A binder for the copper-sensing transcriptional repressor CsoR faces a mixed chemical problem. The helical site combines greasy leucine, isoleucine, valine and methionine side chains with charged and polar ones, so a partner must cover the former without stranding the latter away from water.

Target sequence: MAEEITREEDMLQEDDVLVMQEERGCCCSQREKKRTGKEERDLMNRLSRIEGQIRGIKSMVEDDRYCVDILTQVSAVQAALNSFNKMLLSNHIKTCVVEDIERGNTEVVDELCRTIQKLMK

Starting 70-residue minibinder: GPPPPSQSLHVRLYGLSRAQAERLARFIYEFFYDEYNYADARIRTDENGRPYLDVVIRLASEEELEEAAQ

Co-folded model of the target and the binder:
Amino acid sequence: MAEEITREEDMLQEDDVLVMQEERGCCCSQREKKRTGKEERDLMNRLSRIEGQIRGIKSMVEDDRYCVDILTQVSAVQAALNSFNKMLLSNHIKTCVVEDIERGNTEVVDELCRTIQKLMK
Amino acid sequence: GPPPPSQSLHVRLYGLSRAQAERLARFIYEFFYDEYNYADARIRTDENGRPYLDVVIRLASEEELEEAAQ
Repeated sequence: MAEEITREEDMLQEDDVLVMQEERGCCCSQREKKRTGKEERDLMNRLSRIEGQIRGIKSMVEDDRYCVDILTQVSAVQAALNSFNKMLLSNHIKTCVVEDIERGNTEVVDELCRTIQKLMK
Repeated sequence: GPPPPSQSLHVRLYGLSRAQAERLARFIYEFFYDEYNYADARIRTDENGRPYLDVVIRLASEEELEEAAQ
């Protein structure tokens, strides 16, 4: 159970430093949801790229491109969406989940697990 | 400065039941960890004997993902 954790503990040398940075009050004190300006910018950039990829797929369909080539591009869009999901959920954990847990609202953990389960199907 | 990874996260989550911590740890690993991303979550004890879930996630940068897609 816990014994398999040993080898990965060697990779957690920054944990003490990050815990101090996690204590930044910006998430807790004012709930400044738009404090994620850079992070939201990164998310929007990813969505803009996905939007362009979908437009490319539409053009391929209109041009009667080979099915497998189109499906390859679809697969790339799926990977981009998965990466977006990971970034979005990571931001959520860093901010909202940590705050809720600190307030004793640990039900957010059960919600998070259900969400992850749906995204992985 | 240089562009950082798309996202990097290291947090300690206190106050979870053991069942919650174990379930979340499994899903964190299963969802985030892959050939491009690092993720780990495990139960540890701090200096005061308090248990916490130690969550580490490091997501690949857009450059790394674009290179892999080609």

All structures and binding changes here are computed predictions, not experimental observations. Substitutions are always in the binder, and the starting design is the first running best.

## Variant 1

Is L9K/Y38M harmful or helpful to the complex?

Prediction: Harmful. On the binder's first strand, Leu9 rests against target Ile93 and Lys94. In a shifted pose, Lys9 hydrogen-bonds to target Asn91 but leaves Ile93, perhaps a poor trade for nonpolar packing. Binder position 38 has no lasting target contact either way.

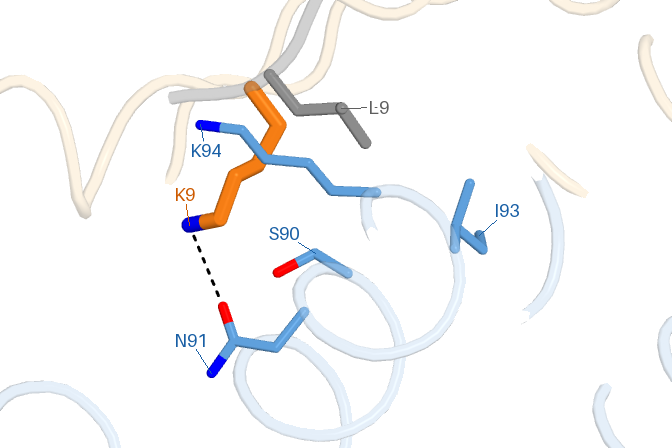
L9K near target Ser90, Asn91, Ile93 and Lys94, with the old side chain gray, the new one orange and target residues blue. These views use one predicted model apiece and draw its polar contacts as dashes; some don't hold up in repeat predictions, and the text doesn't count them.

## Variant 2

Should I expect S6P/L65E to boost binding?

Prediction: No, expect about the same. Binder Leu65, on the second helix, only grazes target Arg46 and Ser83, whereas Glu65 forms a salt bridge and a hydrogen bond with them, respectively. Water competes for such bonds, which may limit their value. Binder loop position 6 loses only glancing contacts.

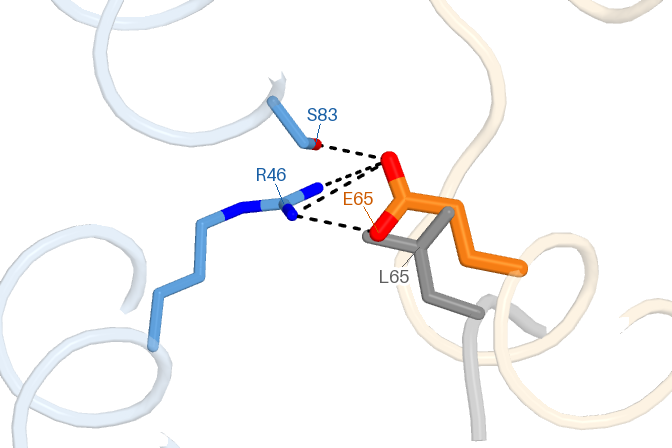
L65E beside target Arg46 and Ser83.

## Variant 3

Where does L9R/R44H stand relative to the running best?

Prediction: Behind it. Like lysine, binder Arg9 gains a hydrogen bond to target Asn91 and gives up Ile93, while binder position 44 stays off the interface. The repetition suggests that position 9 prefers a nonpolar side chain.

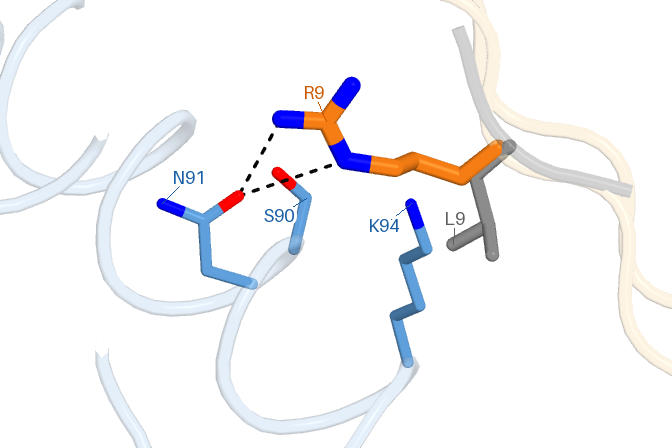
L9R near target Ser90, Asn91 and Lys94, with the old binder overlaid on the new pose.

## Variant 4

Which binds more strongly, D54H/L59E or the running best?

Prediction: The running best. Binder loop residue Leu59 lies against target Lys86 and Met87, but Glu59 holds neither, despite the lysine's opposite charge. Salt bridges from binder Glu62 and Glu66 to target Arg46 and Arg49 also disappear. Binder position 54 makes no regular contact before or after.

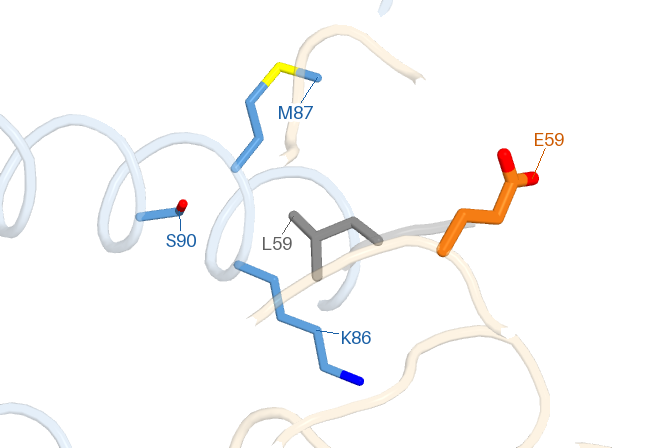
L59E near target Lys86, Met87 and Ser90.

## Variant 5

Would Y38L/L59I lose grip on the target?

Prediction: Yes, its grip would loosen. Binder Ile59 keeps target Lys86 and Met87, and binder position 38 stays clear. As the pose moves, target Arg46 swaps its salt bridge with binder Glu62 for a hydrogen bond to the backbone of binder Ala60. Isoleucine's branching may fit this loop poorly, though either substitution could be responsible.

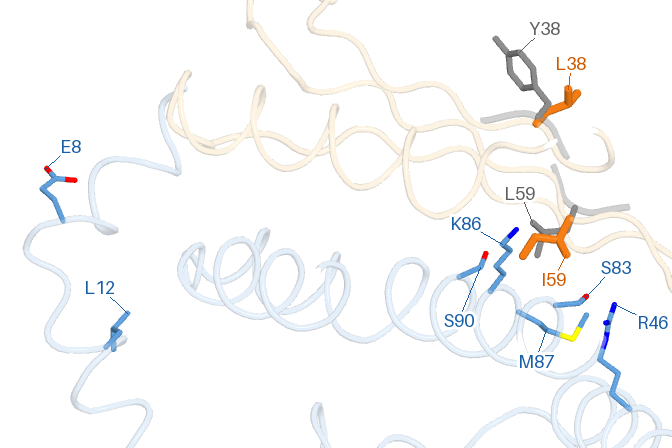
L59I and Y38L, with target residues including Arg46, Lys86 and Met87.

## Variant 6

Is I28V/F31L a better binder than the running best?

Prediction: No, a poorer one. On the binder's first helix, Phe31 spans target Asn85, Lys86, Leu89, Ile116, Leu119 and Met120. Leu31 reaches only Ile116, Leu119 and Met120, and binder Val28 loses a faint touch on target Ile93. The broad aromatic ring probably fills space that leucine cannot.

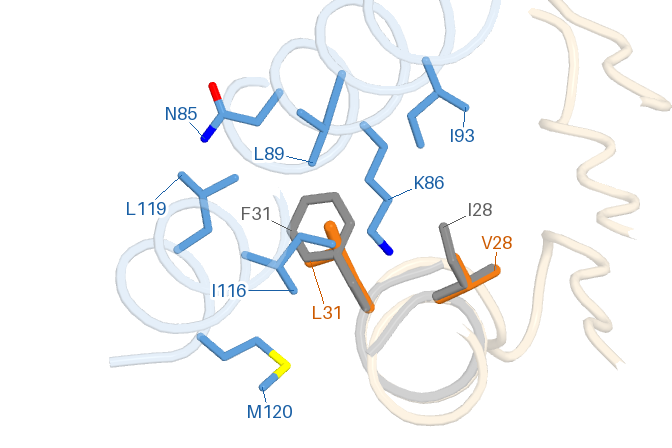
F31L and I28V, with target residues including Leu89, Ile93, Ile116 and Met120.

## Variant 7

Does H10N/R42E help or harm the complex?

Prediction: Neither; it is roughly neutral. Both binder positions lie on strands and lack persistent target contacts before and after, which may be why even a charge reversal passes unnoticed.

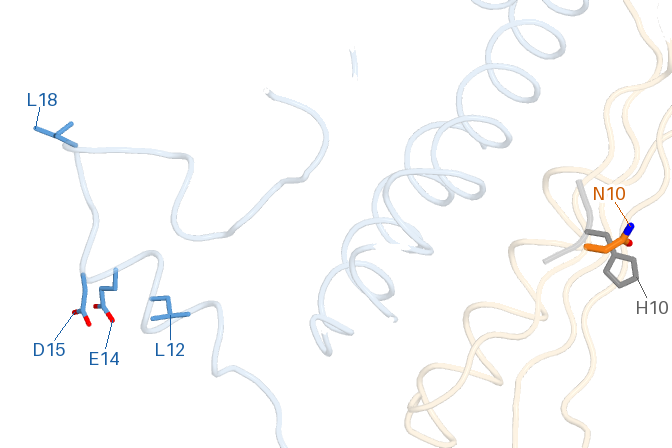
H10N with target Leu12, Glu14, Asp15 and Leu18.

## Variant 8

Is D34Y/Y52H likely to boost binding?

Prediction: No, expect a decline. Binder loop residue Asp34 forms a salt bridge with target Lys86, which uncharged Tyr34 merely brushes. Losing that pairing is a plausible cost, although binder position 52, off the interface on the third strand, could affect the fold.

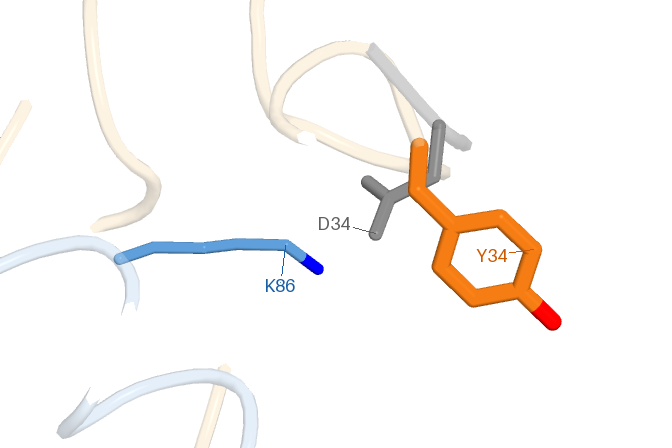
D34Y beside target Lys86, with the old binder overlaid on the new pose.

## Variant 9

Where does L16F/L24F place against the running best?

Prediction: Behind it. Binder Phe16 retains the loop's contacts with target Ile101, Thr106 and Val109, but Phe24, on the first helix, loses target Leu112. Binder Gln20 also lets go of target Val109 and the Thr106 backbone. The larger rings may push this end of the helix out of place.

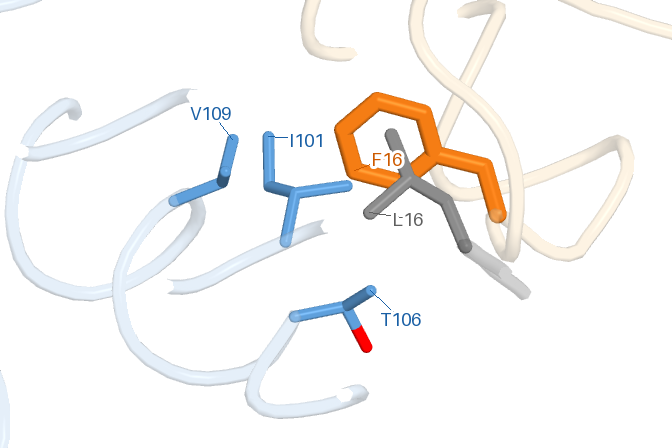
L16F near target Ile101, Thr106 and Val109.

## Variant 10

How does F32M/I43V rank against the running best?

Prediction: The running best binds more strongly. Binder Phe32, on the first helix, covers target Lys86, Leu89, Ser90 and Ile93, while the slimmer Met32 misses Ile93. Binder position 43 does not engage the target. Uncovering Ile93 again accompanies a decline, hinting that this residue matters.

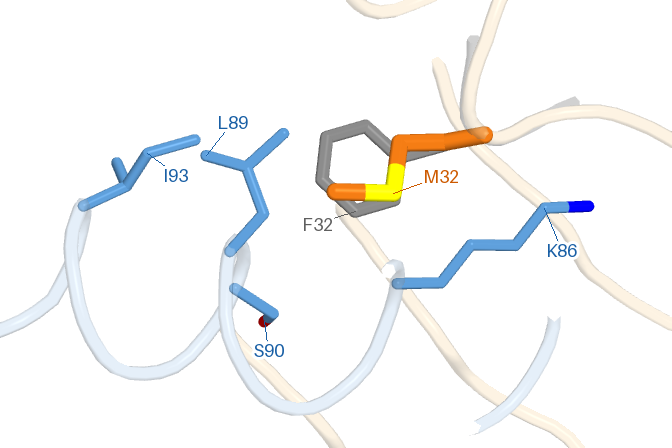
F32M near target Lys86, Leu89, Ser90 and Ile93.

## Variant 11

Would F27I/L59F loosen the binder's grip?

Prediction: Yes, greatly. Binder Phe27, on the first helix, lies against target Cys113, Ile116, Gln117 and Met120, and binder Leu59 against target Lys86 and Met87. The variant cannot be placed reliably, so its contacts are unknown. Isoleucine's branching near the helix backbone or extra bulk in the loop could be at fault.

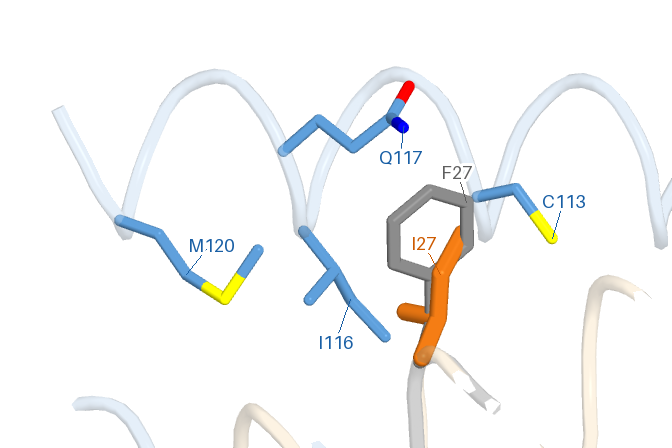
F27I with target Cys113, Ile116, Gln117 and Met120.

## Variant 12

Does S8T/F27L make a better binder than the running best?

Prediction: Yes, and it becomes the running best. Binder Leu27 gives up target Met120 but keeps Cys113, Ile116 and Gln117, and binder Arg23 gains a hydrogen bond to Gln117. Binder position 8 loses a light touch on target Lys94. Leucine may let the helix settle better, though the two substitutions are not separated.

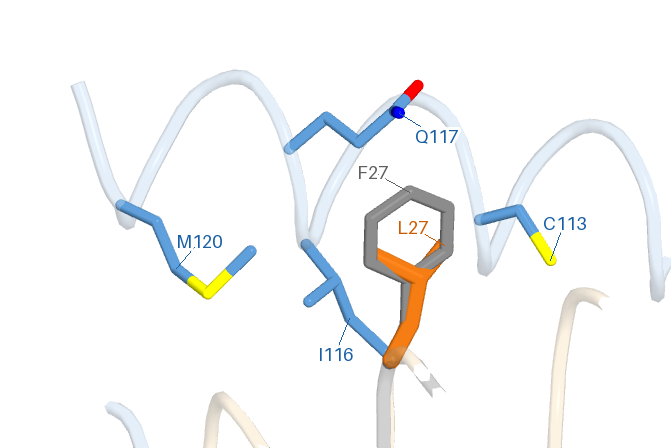
F27L near target Cys113, Ile116, Gln117 and Met120, with the old binder overlaid on the new pose.

## Variant 13

Is L27F/L65V helpful or harmful?

Prediction: Harmful. Restored binder Phe27 regains target Met120 but loses Gln117, as does binder Arg23. Binder position 65 loses only a marginal contact with target Ser83. Since Thr8 remains in the binder, this supports leucine at 27 as the source of the earlier gain, without proving it.

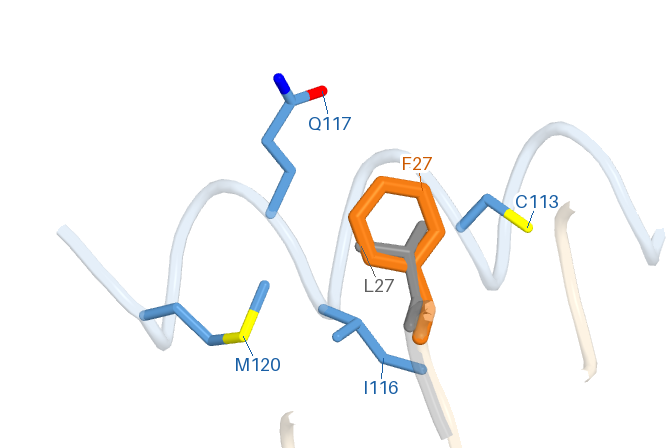
L27F near target Cys113, Ile116, Gln117 and Met120.

## Variant 14

Should I expect stronger binding from L16W/D46W?

Prediction: No, expect a steep decline. Binder Trp16 keeps target Ile101 and Val109 but loses Thr106, whose backbone hydrogen bond with binder Gln20 also breaks. As with phenylalanine, the ring may be too bulky here. Binder position 46 has no stable target contact in either form.

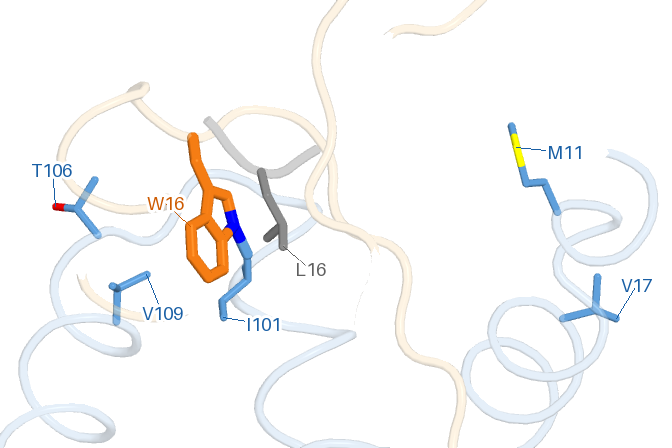
L16W with target residues including Ile101, Thr106 and Val109.

## Variant 15

Where does L27M/Y52L stand relative to the running best?

Prediction: Far behind. Binder Met27 meets the same target residues as leucine, Cys113, Ile116 and Gln117, and binder position 52 remains off the interface. The contacts do not explain the drop. Methionine's flexibility or a disturbed binder fold might.

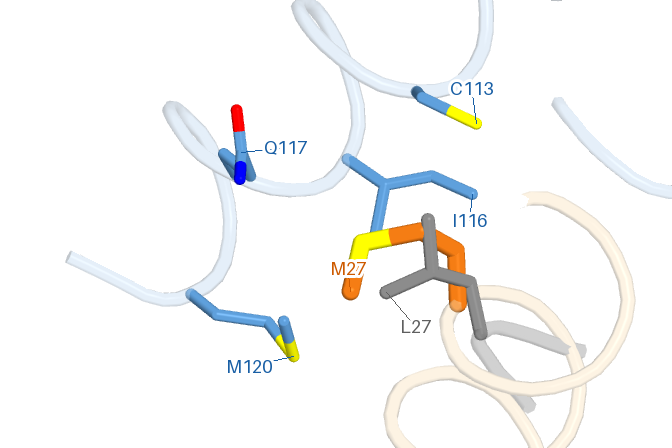
L27M near target Cys113, Ile116, Gln117 and Met120.

## Variant 16

Which holds the target more strongly, Y14K/Q20S or the running best?

Prediction: The running best. Binder Gln20 hydrogen-bonds to the backbone of target Thr106 and leans on Val109. Ser20, probably too short, loses the bond and only skims Val109, which binder Leu16 also leaves. Binder loop position 14 grazes target Ile101 either way.

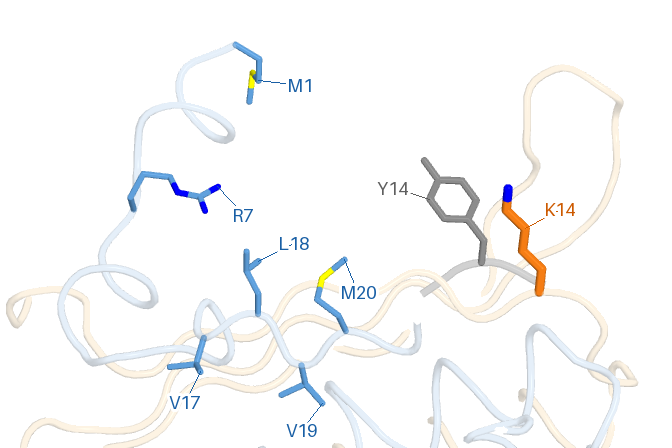
Y14K with target residues including Val17, Leu18, Val19 and Met20.

## Variant 17

If L27K/P51H were made, would it lose grip?

Prediction: Yes, markedly. Binder Lys27 still lies against target Cys113 and Ile116 and hydrogen-bonds to Gln117, but binder Arg23 loses its own bond to Gln117. A charge beside this nonpolar patch may be costly. Binder position 51 has no consistent target contact, though replacing its proline could alter the third strand.

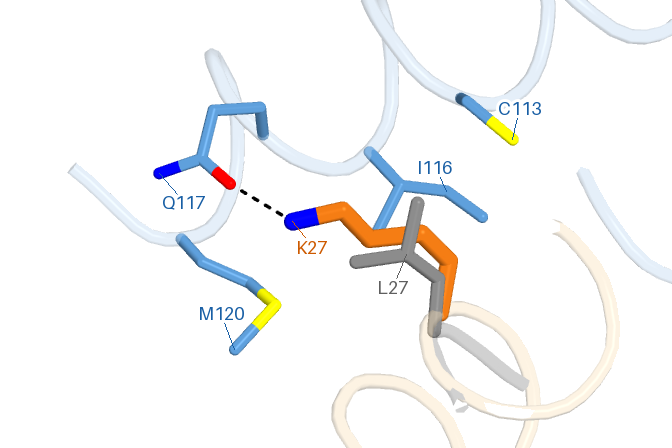
L27K near target Cys113, Ile116, Gln117 and Met120.

## Variant 18

Is R23E/I43L a better binder than the running best?

Prediction: No, they are about on par. Binder Glu23 keeps arginine's contact with target Cys113 but drops the hydrogen bond to Gln117, while binder position 43 stays away. That bond therefore seems dispensable, and unlikely to explain the advantage of binder Leu27.

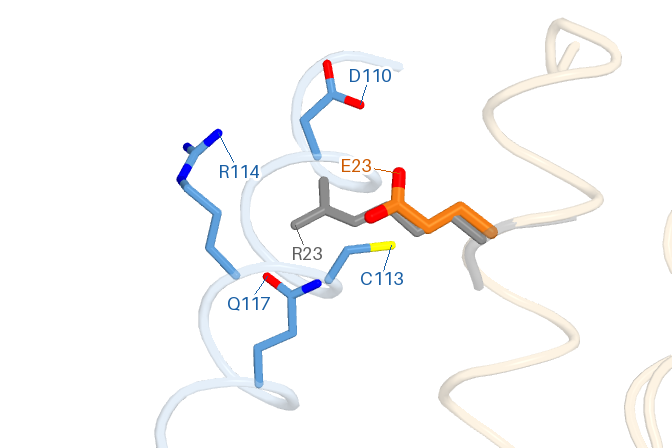
R23E near target Asp110, Cys113, Arg114 and Gln117.

## Variant 19

Does L24T/S61T harm or help the complex?

Prediction: It helps, and becomes the running best. Binder Thr24 keeps target Cys113 but releases Val109 and Leu112. In the shifted pose, binder Gln20 gains a hydrogen bond to target Asp110, binder Leu13 picks up target Val97, and binder Leu13 and Leu16 leave target Ile101. A smaller side chain may let the helix reseat, though binder loop residue Thr61, off the interface, could contribute.

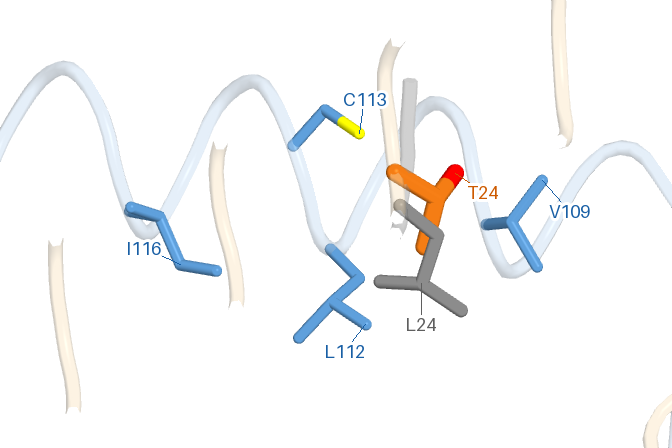
L24T near target Val109, Leu112, Cys113 and Ile116.

## What this target wants

The best design overall carries S8T/L24T/F27L/S61T. It is predicted to bind far better than the start, with a confidently modelled interface.

Final sequence: GPPPPSQTLHVRLYGLSRAQAERTARLIYEFFYDEYNYADARIRTDENGRPYLDVVIRLATEEELEEAAQ

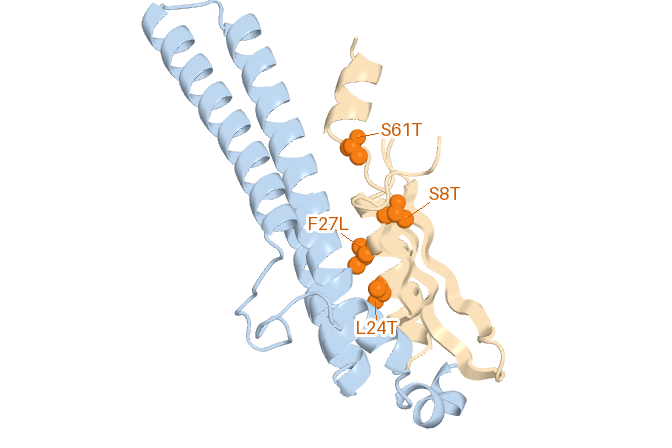
The final complex, with the target pale blue, the binder pale orange and side chains that differ from the start as orange spheres.

The predictions favor a nonpolar center with side chains sized to each spot, though paired substitutions make individual preferences tentative. Binder Phe31 and Phe32 supply broad rings over target Leu89, Ile93, Ile116, Leu119 and Met120. Leucine suits binder position 9 against target Ile93, 16 against Val109, 27 against Cys113 and Ile116, and 59 against Met87. A small threonine suits binder position 24.

Around that center, they favor binder Gln20 reaching target Thr106 and Asp110, and binder Asp34 pairing with target Lys86. Binder Glu62 and Glu66 also retain salt bridges to target Arg49.

They argue against positive charges at binder positions 9 and 27, a negative charge at 59, aromatic bulk at 16 and 24, and slimmer side chains at 31 and 32. An added hydrogen bond or salt bridge does not by itself promise better predicted binding.